Client: How does a nanobody grip a site where aromatic loop residues sit among charged side chains? My target is a predicted acetyltransferase from Bacillota.

Target: MELRKINLQDVEAQWEYTTNLPEDENGLTNSYHGVSFDEYKEKVLPKQISHENPVDMPDWFVPETYYYLWDEDKLIGEFRIRHHLTDALREGAGHIGYSISKEYRGKGYGTEGLRLTLLKAKEIVPEDEIYLRVNKNNIASQKVMLNNGAYKVGEDDEHLFMRILKR

Starting nanobody: EVQLLESGGGEVQPGGSLRLSCAASGFTLSSYITHWYRQAPGKQREWVSTIFYGGITYYAESVKGRFTISRDNAKNTLYLQMSSLRAEDTAVYYCAQSNDWFYDVDVWGQGTLVTVKP

Folding the sequences together gives this model.
Amino acid sequence: MELRKINLQDVEAQWEYTTNLPEDENGLTNSYHGVSFDEYKEKVLPKQISHENPVDMPDWFVPETYYYLWDEDKLIGEFRIRHHLTDALREGAGHIGYSISKEYRGKGYGTEGLRLTLLKAKEIVPEDEIYLRVNKNNIASQKVMLNNGAYKVGEDDEHLFMRILKR
Amino acid sequence: EVQLLESGGGEVQPGGSLRLSCAASGFTLSSYITHWYRQAPGKQREWVSTIFYGGITYYAESVKGRFTISRDNAKNTLYLQMSSLRAEDTAVYYCAQSNDWFYDVDVWGQGTLVTVKP
């Protein structure tokens, strides 16, 4: 298994992943569900790639890099790393968000994918810990984080706030 | 289903004030990032202001000191208090919600028109 940065070579597989994510999941809306190949290729993919080196973005926007988890020729999931935190992100979504394709869930891919992502994050982020947030009803994602050494530091009505030591 | 409905737009004299409202349904405002954007005739949609989960706020430089974003959690409603309005503030104002899963603005309201008379 490997993490591969979002790219212009794997367009069809990246589109198939993106367009097939459930419309609503874990209290989140996926607005790219059902996106056409042409719209994905011409608008969505270039925008997502550009997030690594953003230009003219709002003050709240932090640079982020998209990675896809591959097992041989199968695209399994998506992992994103925000390059640093603002005060708002410290109290919210933190550094890393991810999803796993529905057909590959419950098979250990999330745990291995997060492990590989943490290796990348150690090289990218300046903070001493990796900040994560997970919905309280997303038991599978909570286990993925715990299996990677996460510990709980707080919660709100809908979420748990988790951290992973970089070392 | 996530829905956003703006109201409170209208005509105002230069230097005047308006308060825009955005009623949210299908999600809890305080758990997500929400924004105001605007689009003047013939221009691209531009970011105006953002409020984060914990109430931390951000403003575009062009509106700092004149506009205030806030929310009422009991009513699940986002607000934009606009004061010292200028002709360049004339636009359709949209509220928006960011999807943390993909970090992009994915849900837009229908918009409410603000016209600052010349």

Consultant: It has to cover oily surface while finding partners for the polar groups it buries. Every structure and outcome here is a prediction, not a measurement. Numbering is sequential along each chain.

Client: Do S to F at position 31, H to W at 35 and T to W at 50 leave the target bound more firmly?

Consultant: No, less firmly, by prediction. Originally, binder S31 touches target E158, while H35 and T50 lie against target W60, T50 with a hydrogen bond. The larger rings may crowd the site, but the variant cannot be placed reliably. The start remains the working design.

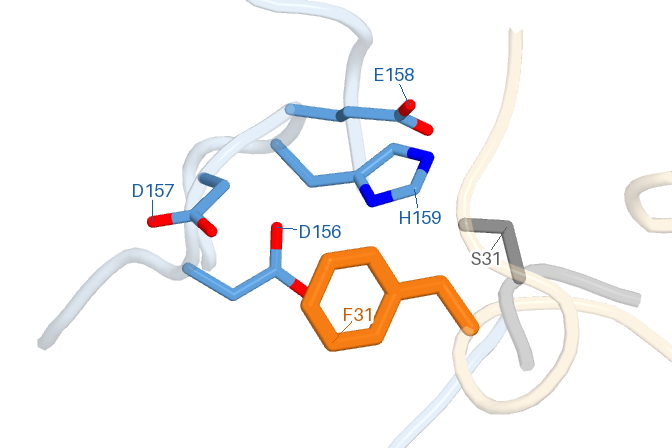
S to F at position 31 near target E158, with the old side chain gray, the new orange and target residues blue. Only one of the repeated predictions is pictured each time, with dashes for its possible hydrogen bonds; the text follows the consensus of the predictions, so the two can differ.

Client: How would Y to F at position 53, S to W at 98 and F to E at 102 change engagement?

Consultant: They weaken predicted engagement. Binder Y53 rests on target G92 and R133, S98 has no steady partner, and F102 grazes target E64 and R80. With the new arrangement uncertain, no single mutation takes the blame.

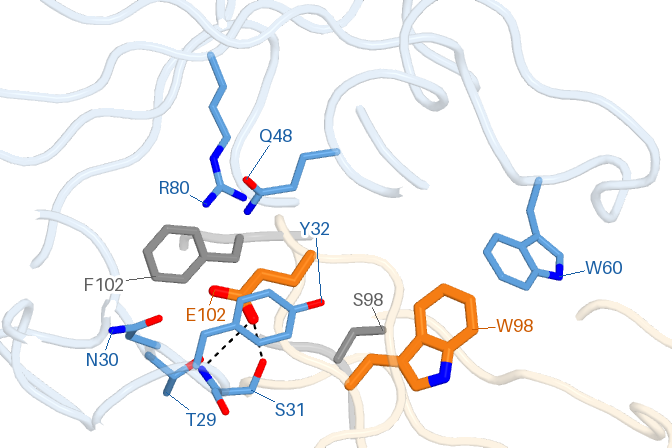
F to E at position 102 and S to W at 98, with target W60 and R80.

Client: Does I to L at position 56 weaken or strengthen the grip?

Consultant: It weakens the modelled grip. Binder I56, in CDR2, sits against target D87 and A88. Leucine is equally large yet yields no dependable pose, so branching may matter.

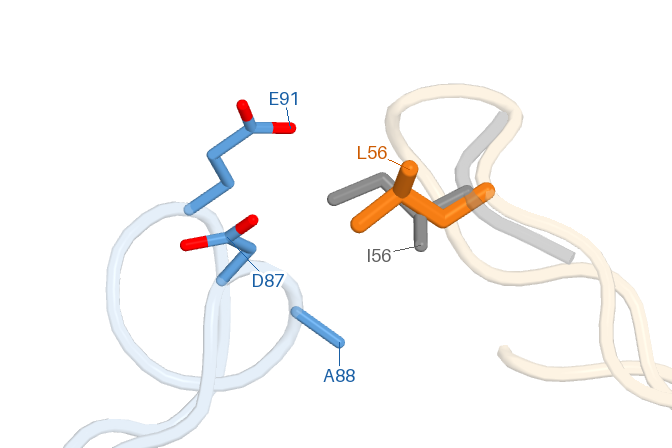
I to L at position 56, near target D87, A88 and E91.

Client: After Y to V at position 103, is binding more or less avid?

Consultant: More avid, the prediction suggests, so this becomes the working design. In CDR3, tyrosine touches target W60, F61, E64 and R82 and hydrogen-bonds to the V62 backbone. Valine keeps only W60 and F61, whose rings may suit a small nonpolar neighbour. Elsewhere, binder I56 reaches target E91, though CDR1 loses hydrogen bonds.

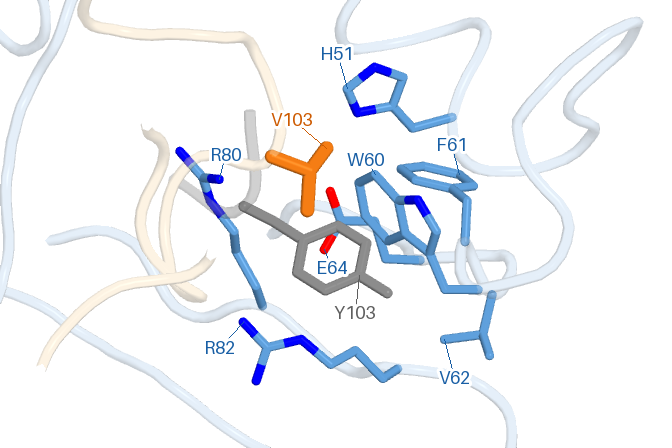
Y to V at position 103, near target W60, F61 and R82.

Client: Do I to T at position 33, T to M at 34 and F to S at 102 improve complementarity?

Consultant: Yes, predicted binding improves greatly, and all three carry forward. Positions 33 and 34 make no steady target contact, while 102 leaves target R80 and skims W60. Binder W101 gains target W60 and F61, and binder N99 gains target L28. CDR3 may settle better, but the mutations' contributions cannot be separated.

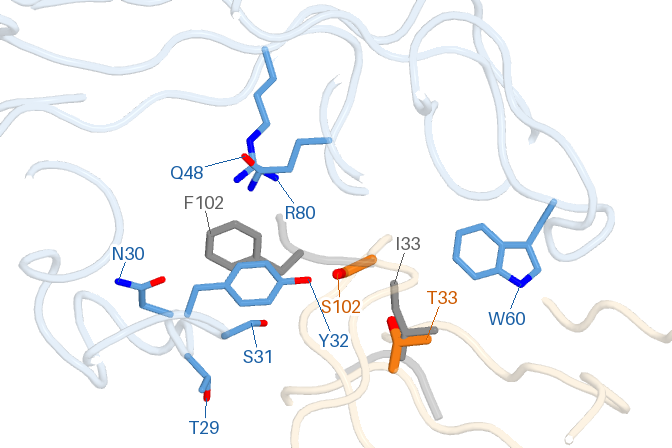
F to S at position 102 and I to T at 33, with target W60 and R80.

Client: Is the target held more firmly with I to Y at position 56?

Consultant: No, far less firmly in the model. Tyrosine keeps target D87, A88 and E91, even hydrogen-bonding to E91, but binder W101 loses target F61 and V62. The added bond may not repay that lost packing.

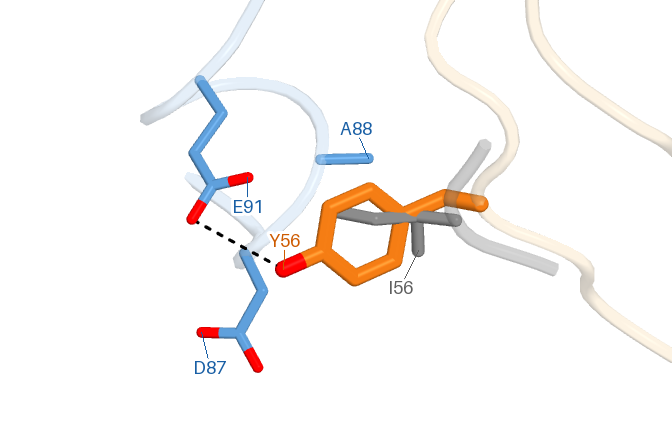
I to Y at position 56, near target D87, A88 and E91.

Client: What does Y to L at position 58 do to engagement?

Consultant: It sharply weakens computed engagement. Tyrosine spans target W60 and A88, whereas leucine reaches only W60. The binder shifts, making some new contacts but losing its T50 packing against target W60, so the broad ring may steady CDR2.

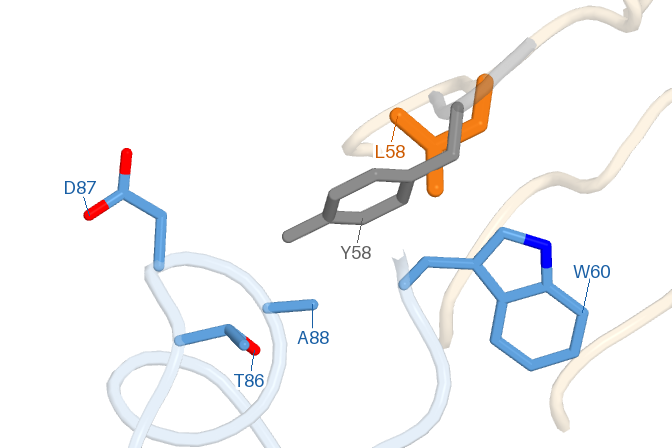
Y to L at position 58, near target W60 and A88.

Client: Do F to L at position 52 and Y to F at 59 loosen or tighten the grip?

Consultant: They loosen the predicted grip greatly. Binder F52 covers target W60 and A88, while Y59 only brushes target D59. Losing the ring at 52 is the likelier cause, though no trustworthy structure emerges.

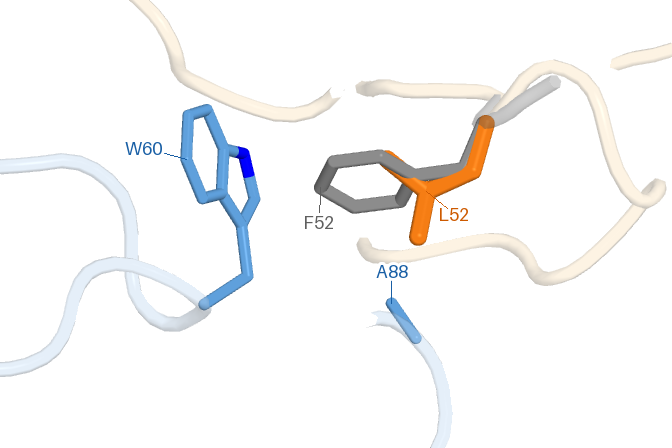
F to L at position 52, overlaid on the earlier pose beside target W60 and A88.

Client: With W to G at position 101 and S to P at 102, does it bind more or less avidly?

Consultant: Far less avidly, as modelled, with no reliable placement. Binder W101 contacts target W60, F61, V62, E64, R82 and L89, while S102 hardly reaches the target. Glycine removes that broad surface, and proline may constrain the loop.

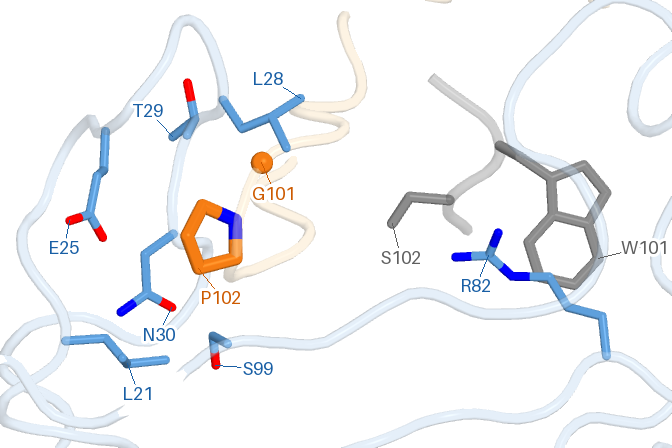
W to G at position 101 and S to P at 102, overlaid on the earlier pose with target L28 and R82.

Client: Does F to I at position 52 improve the fit?

Consultant: No, predicted binding worsens greatly. The pose is unresolved, but this lone mutation suggests that target W60 and A88 favor a flat ring over a branched aliphatic chain.

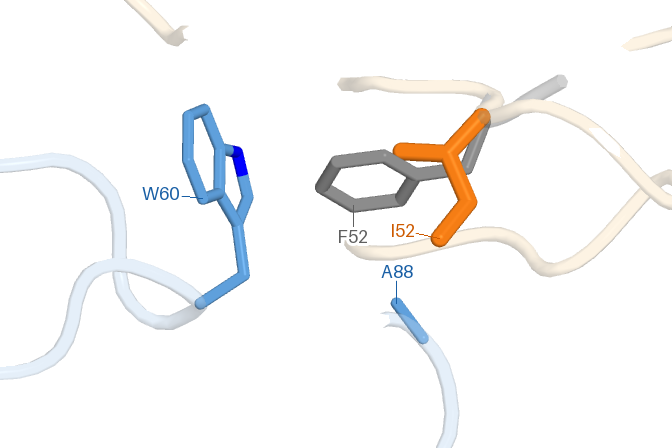
F to I at position 52, overlaid on the earlier pose beside target W60 and A88.

Client: Do T to Y at position 50 and S to L at 102 give a firmer hold?

Consultant: No, a much weaker one is expected. Small binder T50 both touches and hydrogen-bonds to target W60, which S102 skims. Larger replacements may not fit, though their contacts are uncertain.

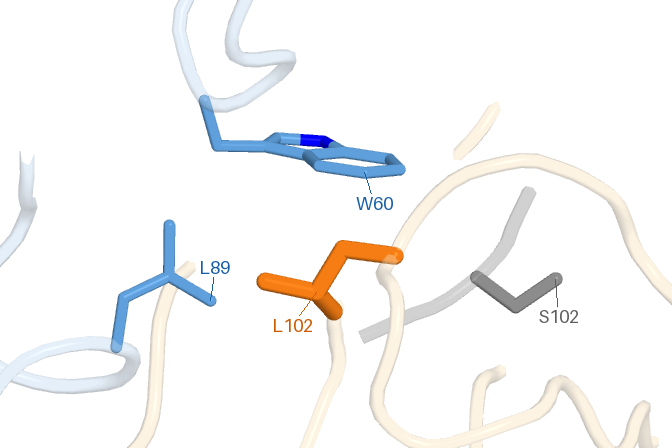
S to L at position 102, with target W60 and L89.

Client: How would F to W at position 52 and N to L at 99 alter engagement?

Consultant: Predicted engagement falls steeply, leaving no credible pose. Leucine's side chain cannot reproduce binder N99's hydrogen bond to the target T29 backbone, and tryptophan may be too bulky beside target W60. Either could be responsible.

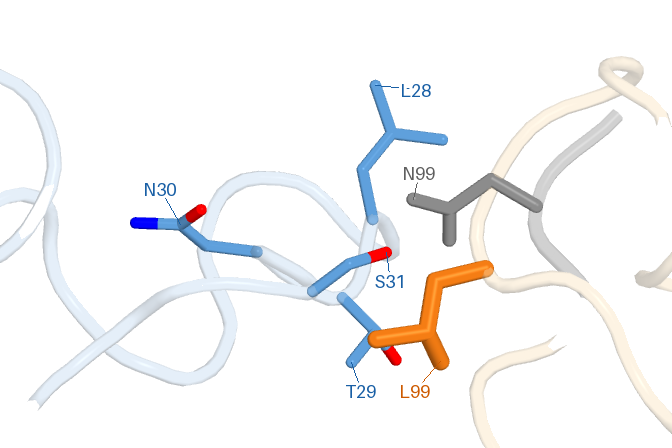
N to L at position 99, overlaid on the earlier pose beside target L28 and T29.

Client: Do Y to F at position 53, Y to I at 58 and N to Q at 99 weaken or strengthen the grip?

Consultant: They greatly weaken the computed grip. Position 53 loses hydrogen bonds to target D156 and H159, and 58 loses target A88. Glutamine keeps the bond to target T29 but not the packing there. Binder T50 also loses its bond to target W60, so several losses may add up.

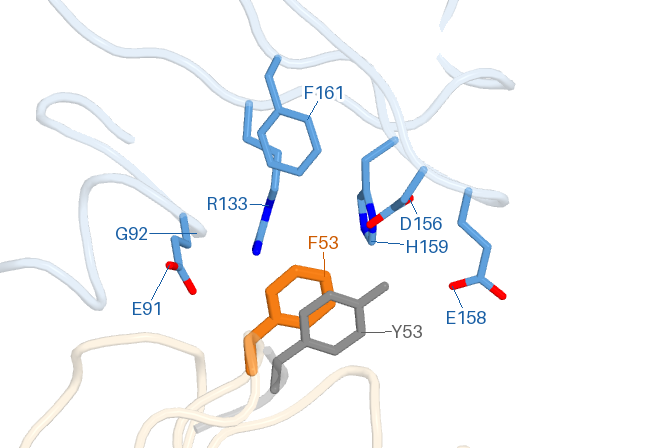
Y to F at position 53, near target R133, D156 and H159.

Client: After Y to R at position 53 and Q to R at 97, is binding more or less avid?

Consultant: Apparently neither; predicted binding is about the same, so the working design stays. Binder R53 trades target D156 and H159 for a salt bridge with E158, perhaps offsetting losses that include binder N99's hydrogen bond. Position 97 remains without a steady partner.

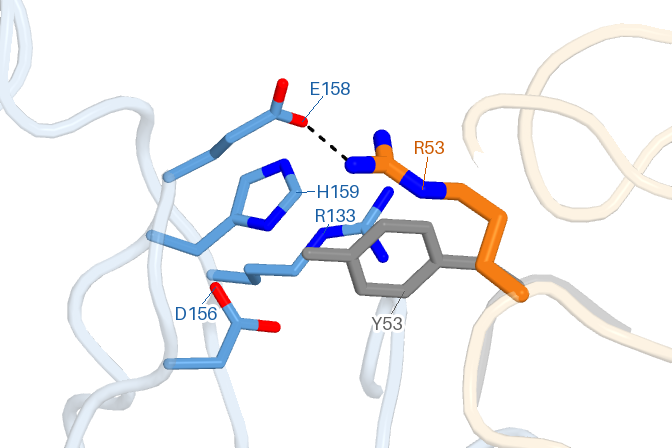
Y to R at position 53, near target D156, E158 and H159.

Client: Does Y to N at both positions 32 and 53 improve complementarity?

Consultant: No, modelled binding is essentially unchanged, and neither is kept. Binder Y32 only grazes target G27 and T29, while Y53 bonds to target D156 and H159. Neither asparagine makes steady contact, suggesting that those bonds add little net benefit.

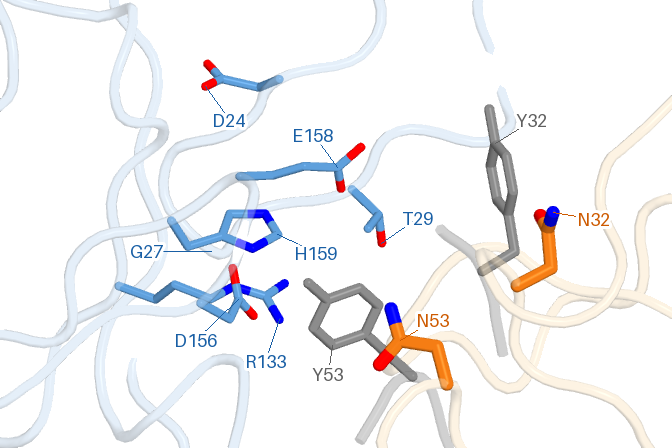
Y to N at positions 32 and 53, with target G27, T29, D156 and H159.

Client: Does W to F at position 101 leave the target bound more firmly?

Consultant: No, about as firmly by prediction, so tryptophan stays. Phenylalanine leaves target W60 and F61, keeps L89 and picks up A88, G92 and A93. That alternative packing may compensate.

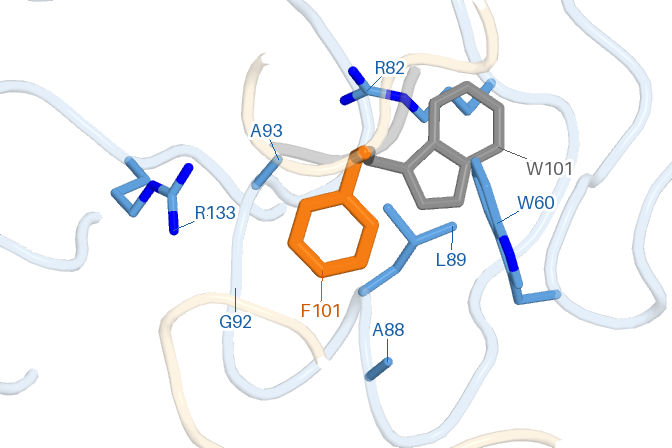
W to F at position 101, among target W60, A88, L89 and A93.

Client: How do F to I at position 52 and N to E at 99 affect engagement?

Consultant: They weaken predicted engagement severely, and the pose is uncertain. Binder F52's ring against target W60 is gone, and a charge replaces the amide that bonds to target T29. Isoleucine alone is already very costly, so glutamate's share is unknown.

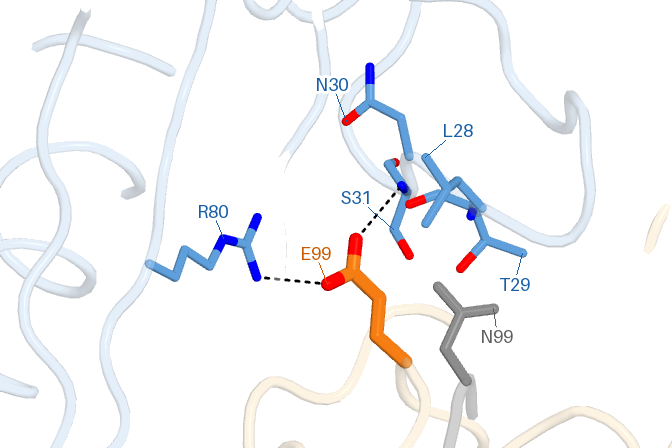
N to E at position 99, overlaid on the earlier pose beside target L28 and T29.

Client: Do S to R at position 31 and V to I at 105 weaken or strengthen the grip?

Consultant: They strengthen the predicted grip, and both are kept. In CDR1, serine scarcely reaches target E158, whereas the longer, positive arginine forms a salt bridge with it. That plausibly helps, though I105, with no steady target contact, could act indirectly.

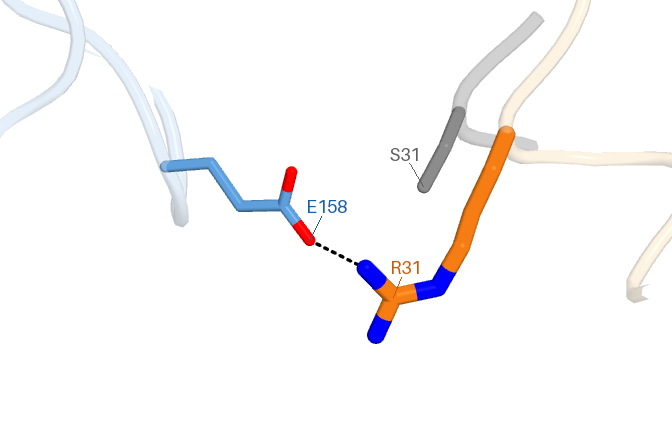
S to R at position 31, beside target E158.

Client: Which design comes out best overall?

Consultant: That one, predicted to bind far better than the start: EVQLLESGGGEVQPGGSLRLSCAASGFTLSRYTMHWYRQAPGKQREWVSTIFYGGITYYAESVKGRFTISRDNAKNTLYLQMSSLRAEDTAVYYCAQSNDWSVDIDVWGQGTLVTVKP

It carries the new residues R31, T33, M34, S102, V103 and I105.

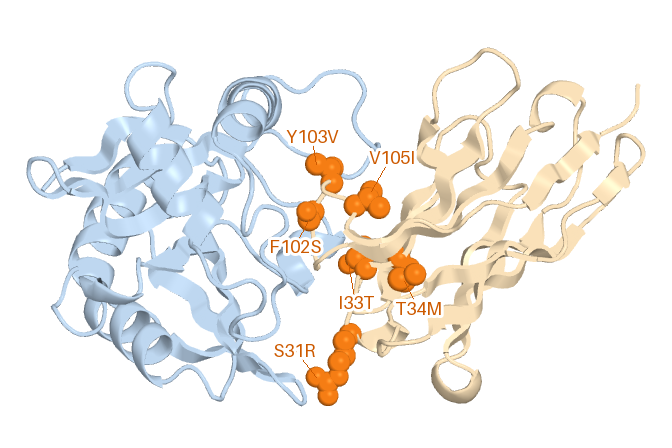
The final complex, with the target pale blue, the binder pale orange and the changed side chains as orange spheres.

Client: So what does this target want from a binder?

Consultant: The predictions favor surrounding target W60 with binder W47, a small hydrogen-bonding T50, aromatic F52 and Y58, and a compact nonpolar V103. They prefer isoleucine at 56 and accept tryptophan or phenylalanine at 101.

Around that core, the favored design pairs binder R31 with target E158, binder D100 with target R133 and binder D104 with target K47, while binder N99 bonds to the target T29 backbone. Position 53 appears tolerant. The predictions argue against aliphatic replacements at 52 or 58 and leucine or tyrosine at 56. Less certainly, since those mutations come in combinations, they also discourage bulky rings at 50 and glycine at 101.